The target is an ArsR/SmtB family transcription factor from Mycobacteriaceae.

Target sequence: MESFEERFARIEQRLAVIEERVVVERVADGSAREEERTRPGALAALEDLKSRLDPPGGVTYAGWIERGGQPLQWQFGHTLTDLEENDWTSLAERFDALGNPVRLKLLQLVWAGHETVADLTGQEGIGTTGQVYHHLNALVAVGWLIQSTRGRYTVPADRVVPLLVILSAARGIA

Starting minibinder sequence: GRRPIGFASFQLPGDPEPLNLDFLKASAAEPSLSPEDRARLEAQLRTASPQSRAAVARFARDHLSPELAEEVIRLARQ

All structures here are modelled, and all effects on binding are predicted from them rather than measured.

Q: Is predicted binding to the target lower or higher after the binder replacement Q11S?

A: Neither; it is essentially the same. Q11, on the binder's first strand, hydrogen bonds to target Q73 through both backbone and side chain. Serine keeps only the backbone bond, which suggests that the side-chain bond adds little. The starting design remains the running best.

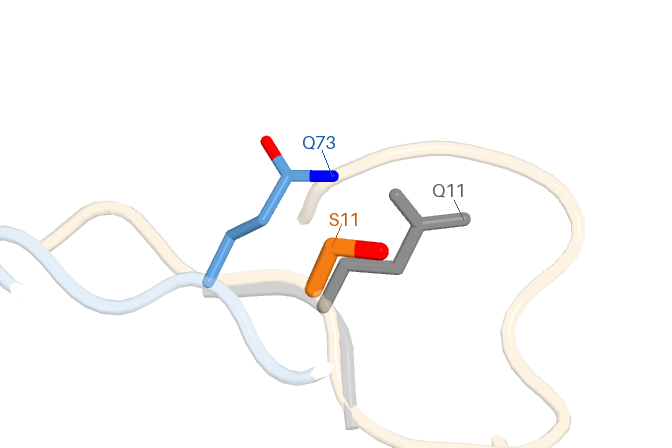
Q11S beside target Q73, with the old side chain in gray, the new one in orange and the target in blue. Dashes in these pictures mark polar contacts in a single prediction; the text goes by what most predictions agree on, which may be fewer bonds.

Q: How would binding shift if the binder took on F7S and S9L?

A: It would probably not shift, by the prediction, and neither is kept. On the first strand, F7 lies against target L49, R52, T60, Q75, F76 and G77, whereas serine retains only the packing and backbone bond with G77. L9 preserves the backbone bond to target Q75. Binder I5 now meets target L49 and L53, perhaps making up for the missing ring.

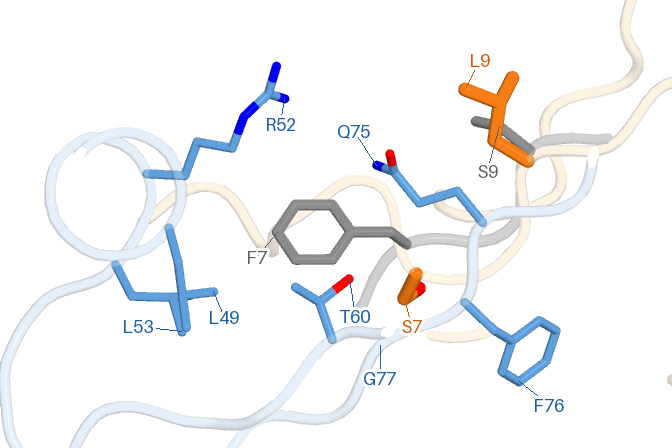
F7S and S9L with target L49, R52, L53, T60, Q75, F76 and G77.

Q: Does F10N favour or disfavour binding to the target?

A: It is predicted to disfavour binding and is dropped. F10, on the first strand, rests against target W74, and with asparagine there the binder cannot be placed reliably. A small polar amide is probably a poor substitute for an aromatic ring beside tryptophan.

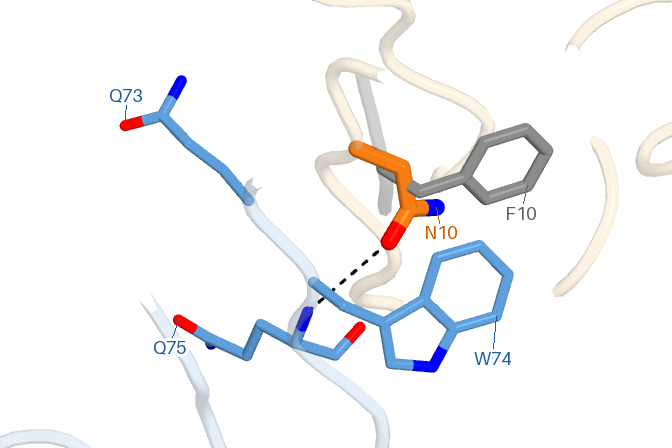
F10N with target Q73, W74 and Q75.

Q: Is F7K an upgrade?

A: No, it is more of a sidegrade in the model, so the running best stands. Lysine keeps the backbone bond to target G77 and lies along R52, Q75 and F76. It loses target L49 and T60 and brings a positive charge close to R52. The contacts do not explain why these drawbacks cost so little.

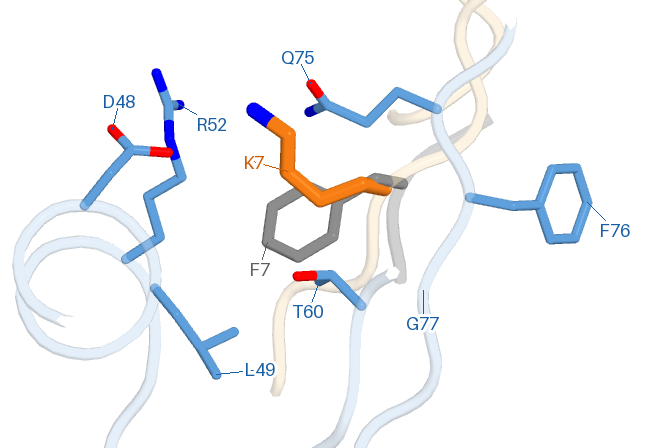
F7K with target D48, L49, R52, T60, Q75, F76 and G77.

Q: Is predicted binding lower or higher after G6W?

A: Neither; it stays about level, and glycine is retained. G6, on the first strand, only grazes target G77, H78 and T79, and tryptophan likewise just brushes G77 and D82, apparently finding no pocket to fill. Elsewhere, binder R2 gains a salt bridge to target D54, while binder K25 loses its hydrogen bond to G77.

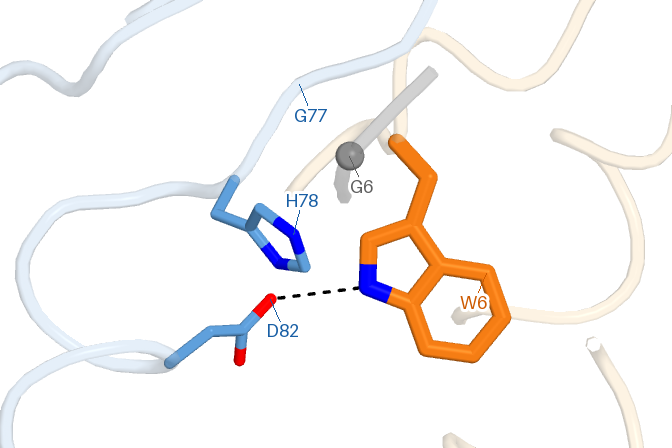
G6W with target G77, H78 and D82.

Q: How would binding shift if the binder took on K25M?

A: It is predicted to strengthen greatly, and this design becomes the running best. K25, on the first helix, hydrogen bonds to target H78 and the backbone of G77, while methionine only skims them. The gains appear elsewhere: binder I5 makes a backbone bond with target T79 and rests against D82, and binder R3 forms a salt bridge with target E85. Binder Q51 loses contact with target A157. Removing a charge that is costly to bury may let the binder's N-terminal segment settle and extend the strand pairing.

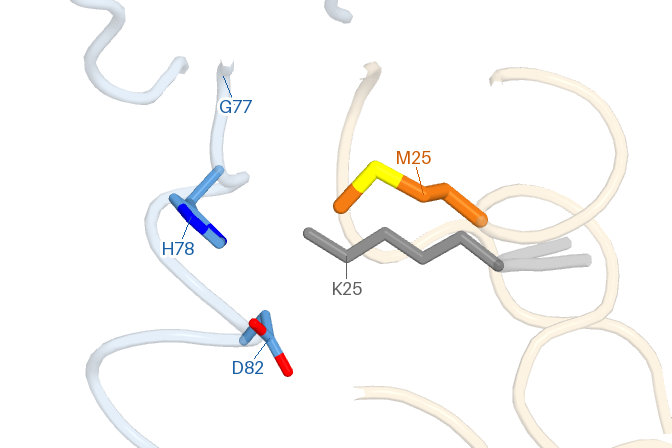
K25M with target G77, H78 and D82.

Q: Does R3K favour or disfavour binding?

A: It is predicted to do neither, and is not kept in this round. R3, in the N-terminal loop, pairs with target E85, whereas lysine only brushes T81. That salt bridge therefore seems unlikely to be the main source of the previous round's gain.

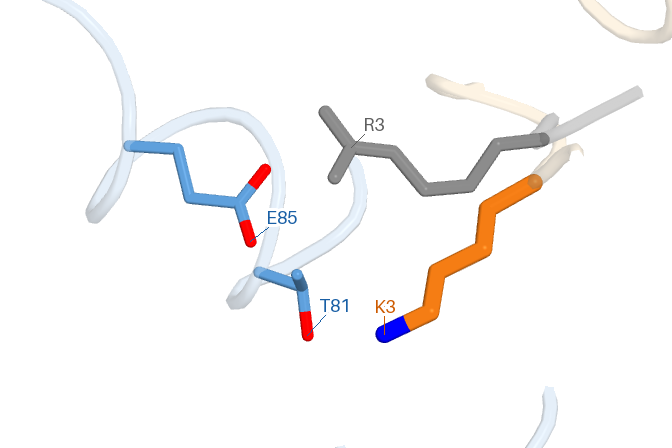
R3K with target T81 and E85.

Q: Is F7I an upgrade?

A: No, it is a predicted downgrade, and F7 stays. Isoleucine holds the backbone bond to target G77 and still touches R52 and Q75, but gives up L49, L53, T60 and F76. Binder H63 gains packing and a hydrogen bond with target H78, evidently without making up the difference. In this running best, the ring's reach seems to matter more than hydrophobicity alone.

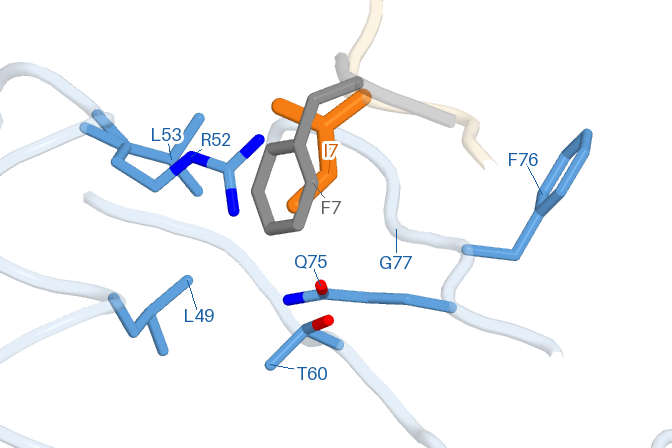
F7I with target L49, R52, L53, T60, Q75, F76 and G77.

Q: Is predicted binding lower or higher after F7W and M25N?

A: Much lower, and both are discarded. Tryptophan keeps all of F7's partners and adds a hydrogen bond to target T60. Asparagine at binder position 25 loses methionine's light touch on target G77 and H78. The larger ring may fit awkwardly, or a polar residue may suit position 25 poorly, but this round cannot separate the two.

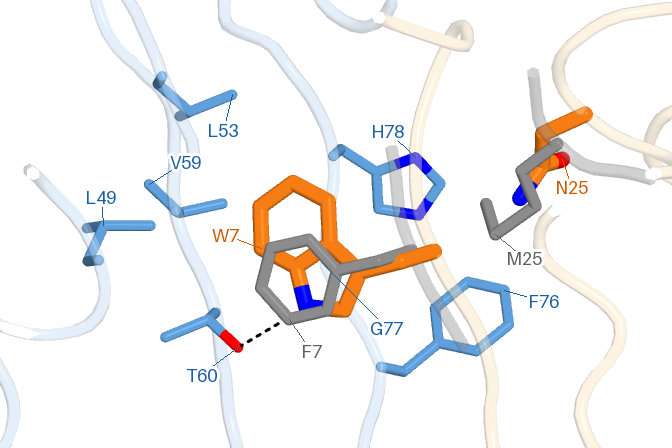
F7W and M25N with target L49, L53, V59, T60, F76, G77 and H78.

Q: How would binding shift if the binder took on R3K and Q11L?

A: It is expected to strengthen, and both enter the running best. Leucine keeps the backbone bond to target Q73 and trades glutamine's side-chain hydrogen bond for packing against P71 and Q73. K3 gives up the salt bridge to target E85 and finds no lasting partner, and binder P13 slips off target L72. Since R3K alone makes little difference, Q11L is the likelier contributor, plausibly because leucine suits the nonpolar proline ring.

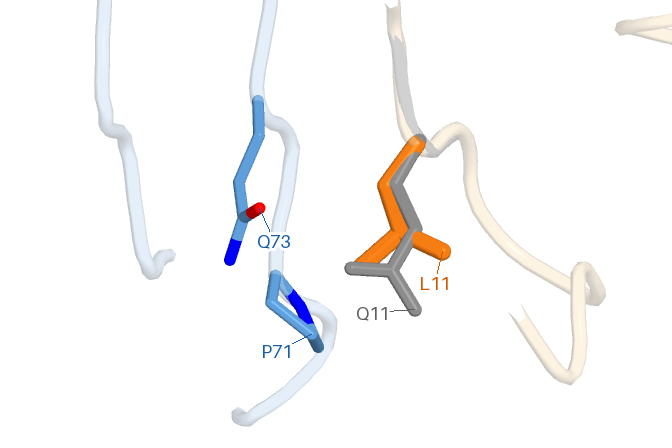
Q11L with target P71 and Q73.

Q: Does S9N favour or disfavour binding?

A: It does neither in the model, so serine stays. Asparagine preserves the strand's backbone bond to target Q75 and adds a side-chain hydrogen bond to the same residue. Such a bond competes with water, which may explain why it brings no clear benefit.

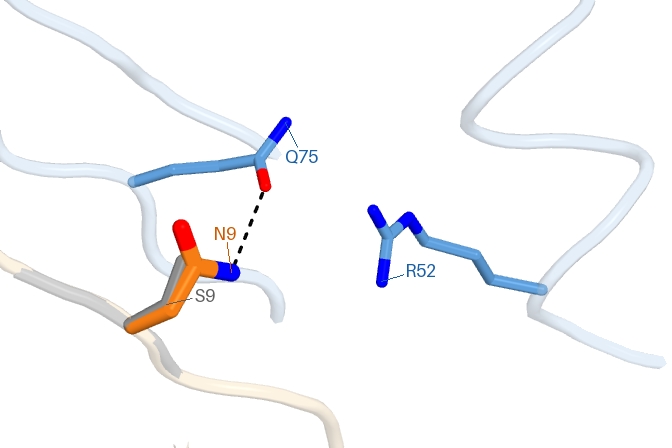
S9N with target R52 and Q75, the old binder laid onto the new pose.

Q: Is the combination of L11Y and R58V an upgrade?

A: No, it is a computed downgrade, and the running best is unchanged. Tyrosine stays against target Q73 but loses P71. On the third helix, valine replaces R58's salt bridge to target D158 with simple packing, and binder A55 loses its contact with D158. Binder G14 gains a backbone hydrogen bond to target Q70, but binder R61 comes close to the similarly charged target R94. Either replacement, or both, could be responsible.

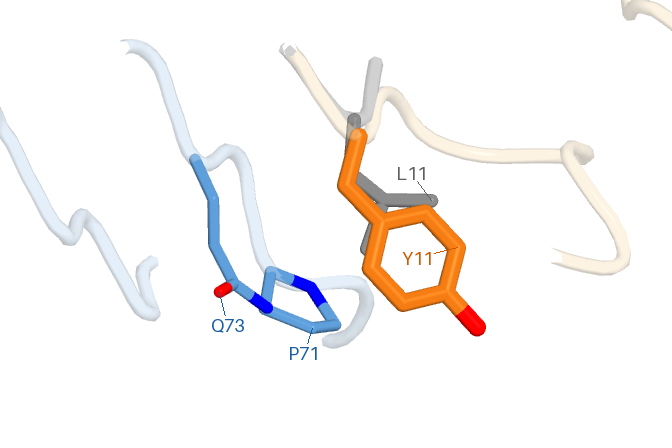
L11Y with target P71 and Q73.

Q: Is predicted binding lower or higher after F7N?

A: Far lower, so F7 is retained. Phenylalanine spans target L49, R52, L53, T60 and Q75 through G77, while the asparagine variant yields no trustworthy arrangement on the target. Lost nonpolar packing is a plausible cause. However, the starting design tolerates lysine here, and serine alongside S9L, so reliance on the ring may depend on the rest of the binder.

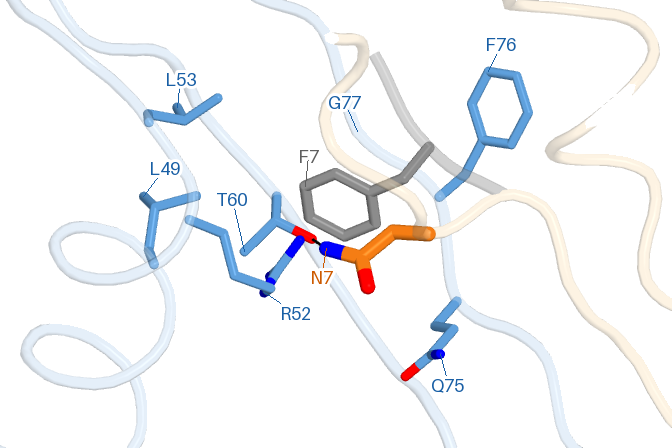
F7N with target L49, R52, L53, T60, Q75, F76 and G77.

Q: How would binding shift if the binder took on A8R?

A: It is predicted to weaken sharply, and alanine stays. A8, on the first strand, sits against target F76. Arginine keeps that contact and adds hydrogen bonds to target H78 and the G77 backbone, plus a salt bridge to D82. However, binder I5 loses its hold on target T79 and D82, and binder F7 exchanges its packing against F76 for a backbone bond. The long, charged side chain seems to displace the N-terminal segment, at a cost its new bonds cannot repay.

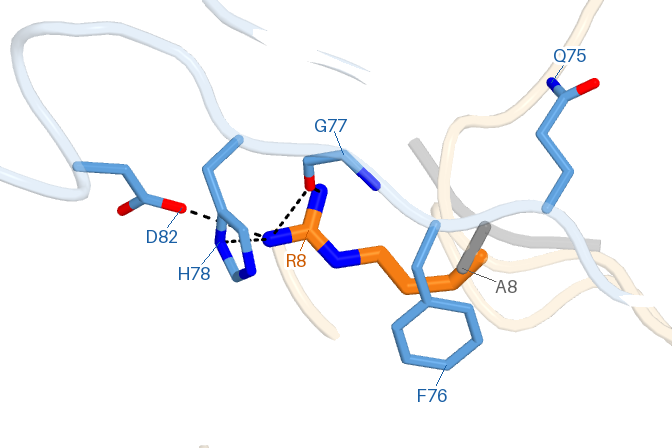
A8R with target Q75, F76, G77, H78 and D82.

Q: Does Q51N favour or disfavour binding?

A: It is predicted to favour binding and joins the running best. Q51, on the third helix, is back in contact with target A157 by this round, and asparagine keeps that contact. Binder L12 gains packing against target D158, and binder P13 against target L72. The shorter side chain may let this loop sit closer, though its own contact does not explain the gain.

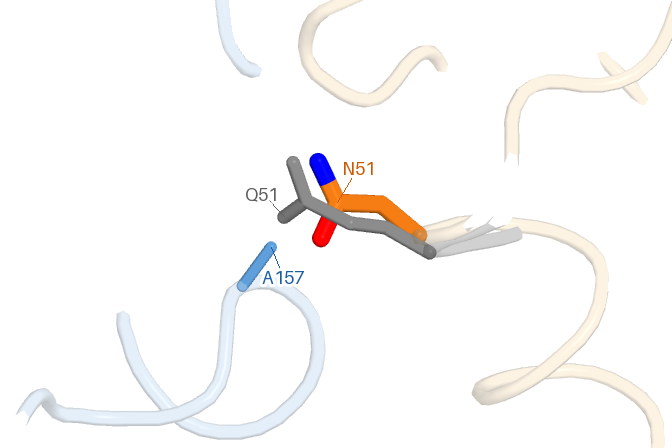
Q51N with target A157.

The best design overall carries R3K, Q11L, K25M and Q51N. It is predicted to bind far better than the starting design, and its interface is modelled with confidence.

Final sequence: GRKPIGFASFLLPGDPEPLNLDFLMASAAEPSLSPEDRARLEAQLRTASPNSRAAVARFARDHLSPELAEEVIRLARQ

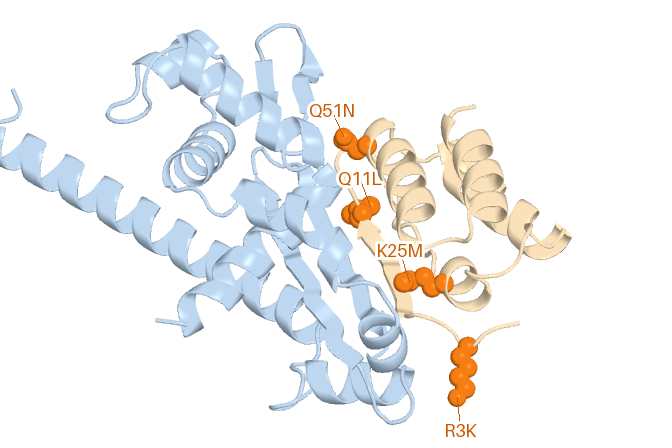
The final complex, with the target in pale blue, the binder in pale orange and the side chains that differ from the start as orange spheres.

The predictions favour a binder that pairs with the target's strand, through backbone bonds from binder I5, F7, S9 and L11 to target T79, G77, Q75 and Q73, respectively. Along this stretch they favour phenylalanine at position 7 to reach target L49 and L53, a small residue at 8 against F76, an aromatic ring at 10 against W74, and probably leucine at 11 beside P71. Positions 3, 6 and 9 tolerate the replacements tried.

On the binder's helices, the predictions prefer methionine to lysine at 25 and asparagine to glutamine at 51. The best design also keeps binder F59 and H63 against target F76, and salt bridges from binder R58 and D62 to target D158 and R94, though none of these is tested alone.

The modelled results argue against asparagine at 7 or 10, isoleucine at 7 and arginine at 8, as well as the pairs F7W with M25N and L11Y with R58V. Overall, they favour preserving backbone pairing and close nonpolar packing over adding side-chain hydrogen bonds or salt bridges.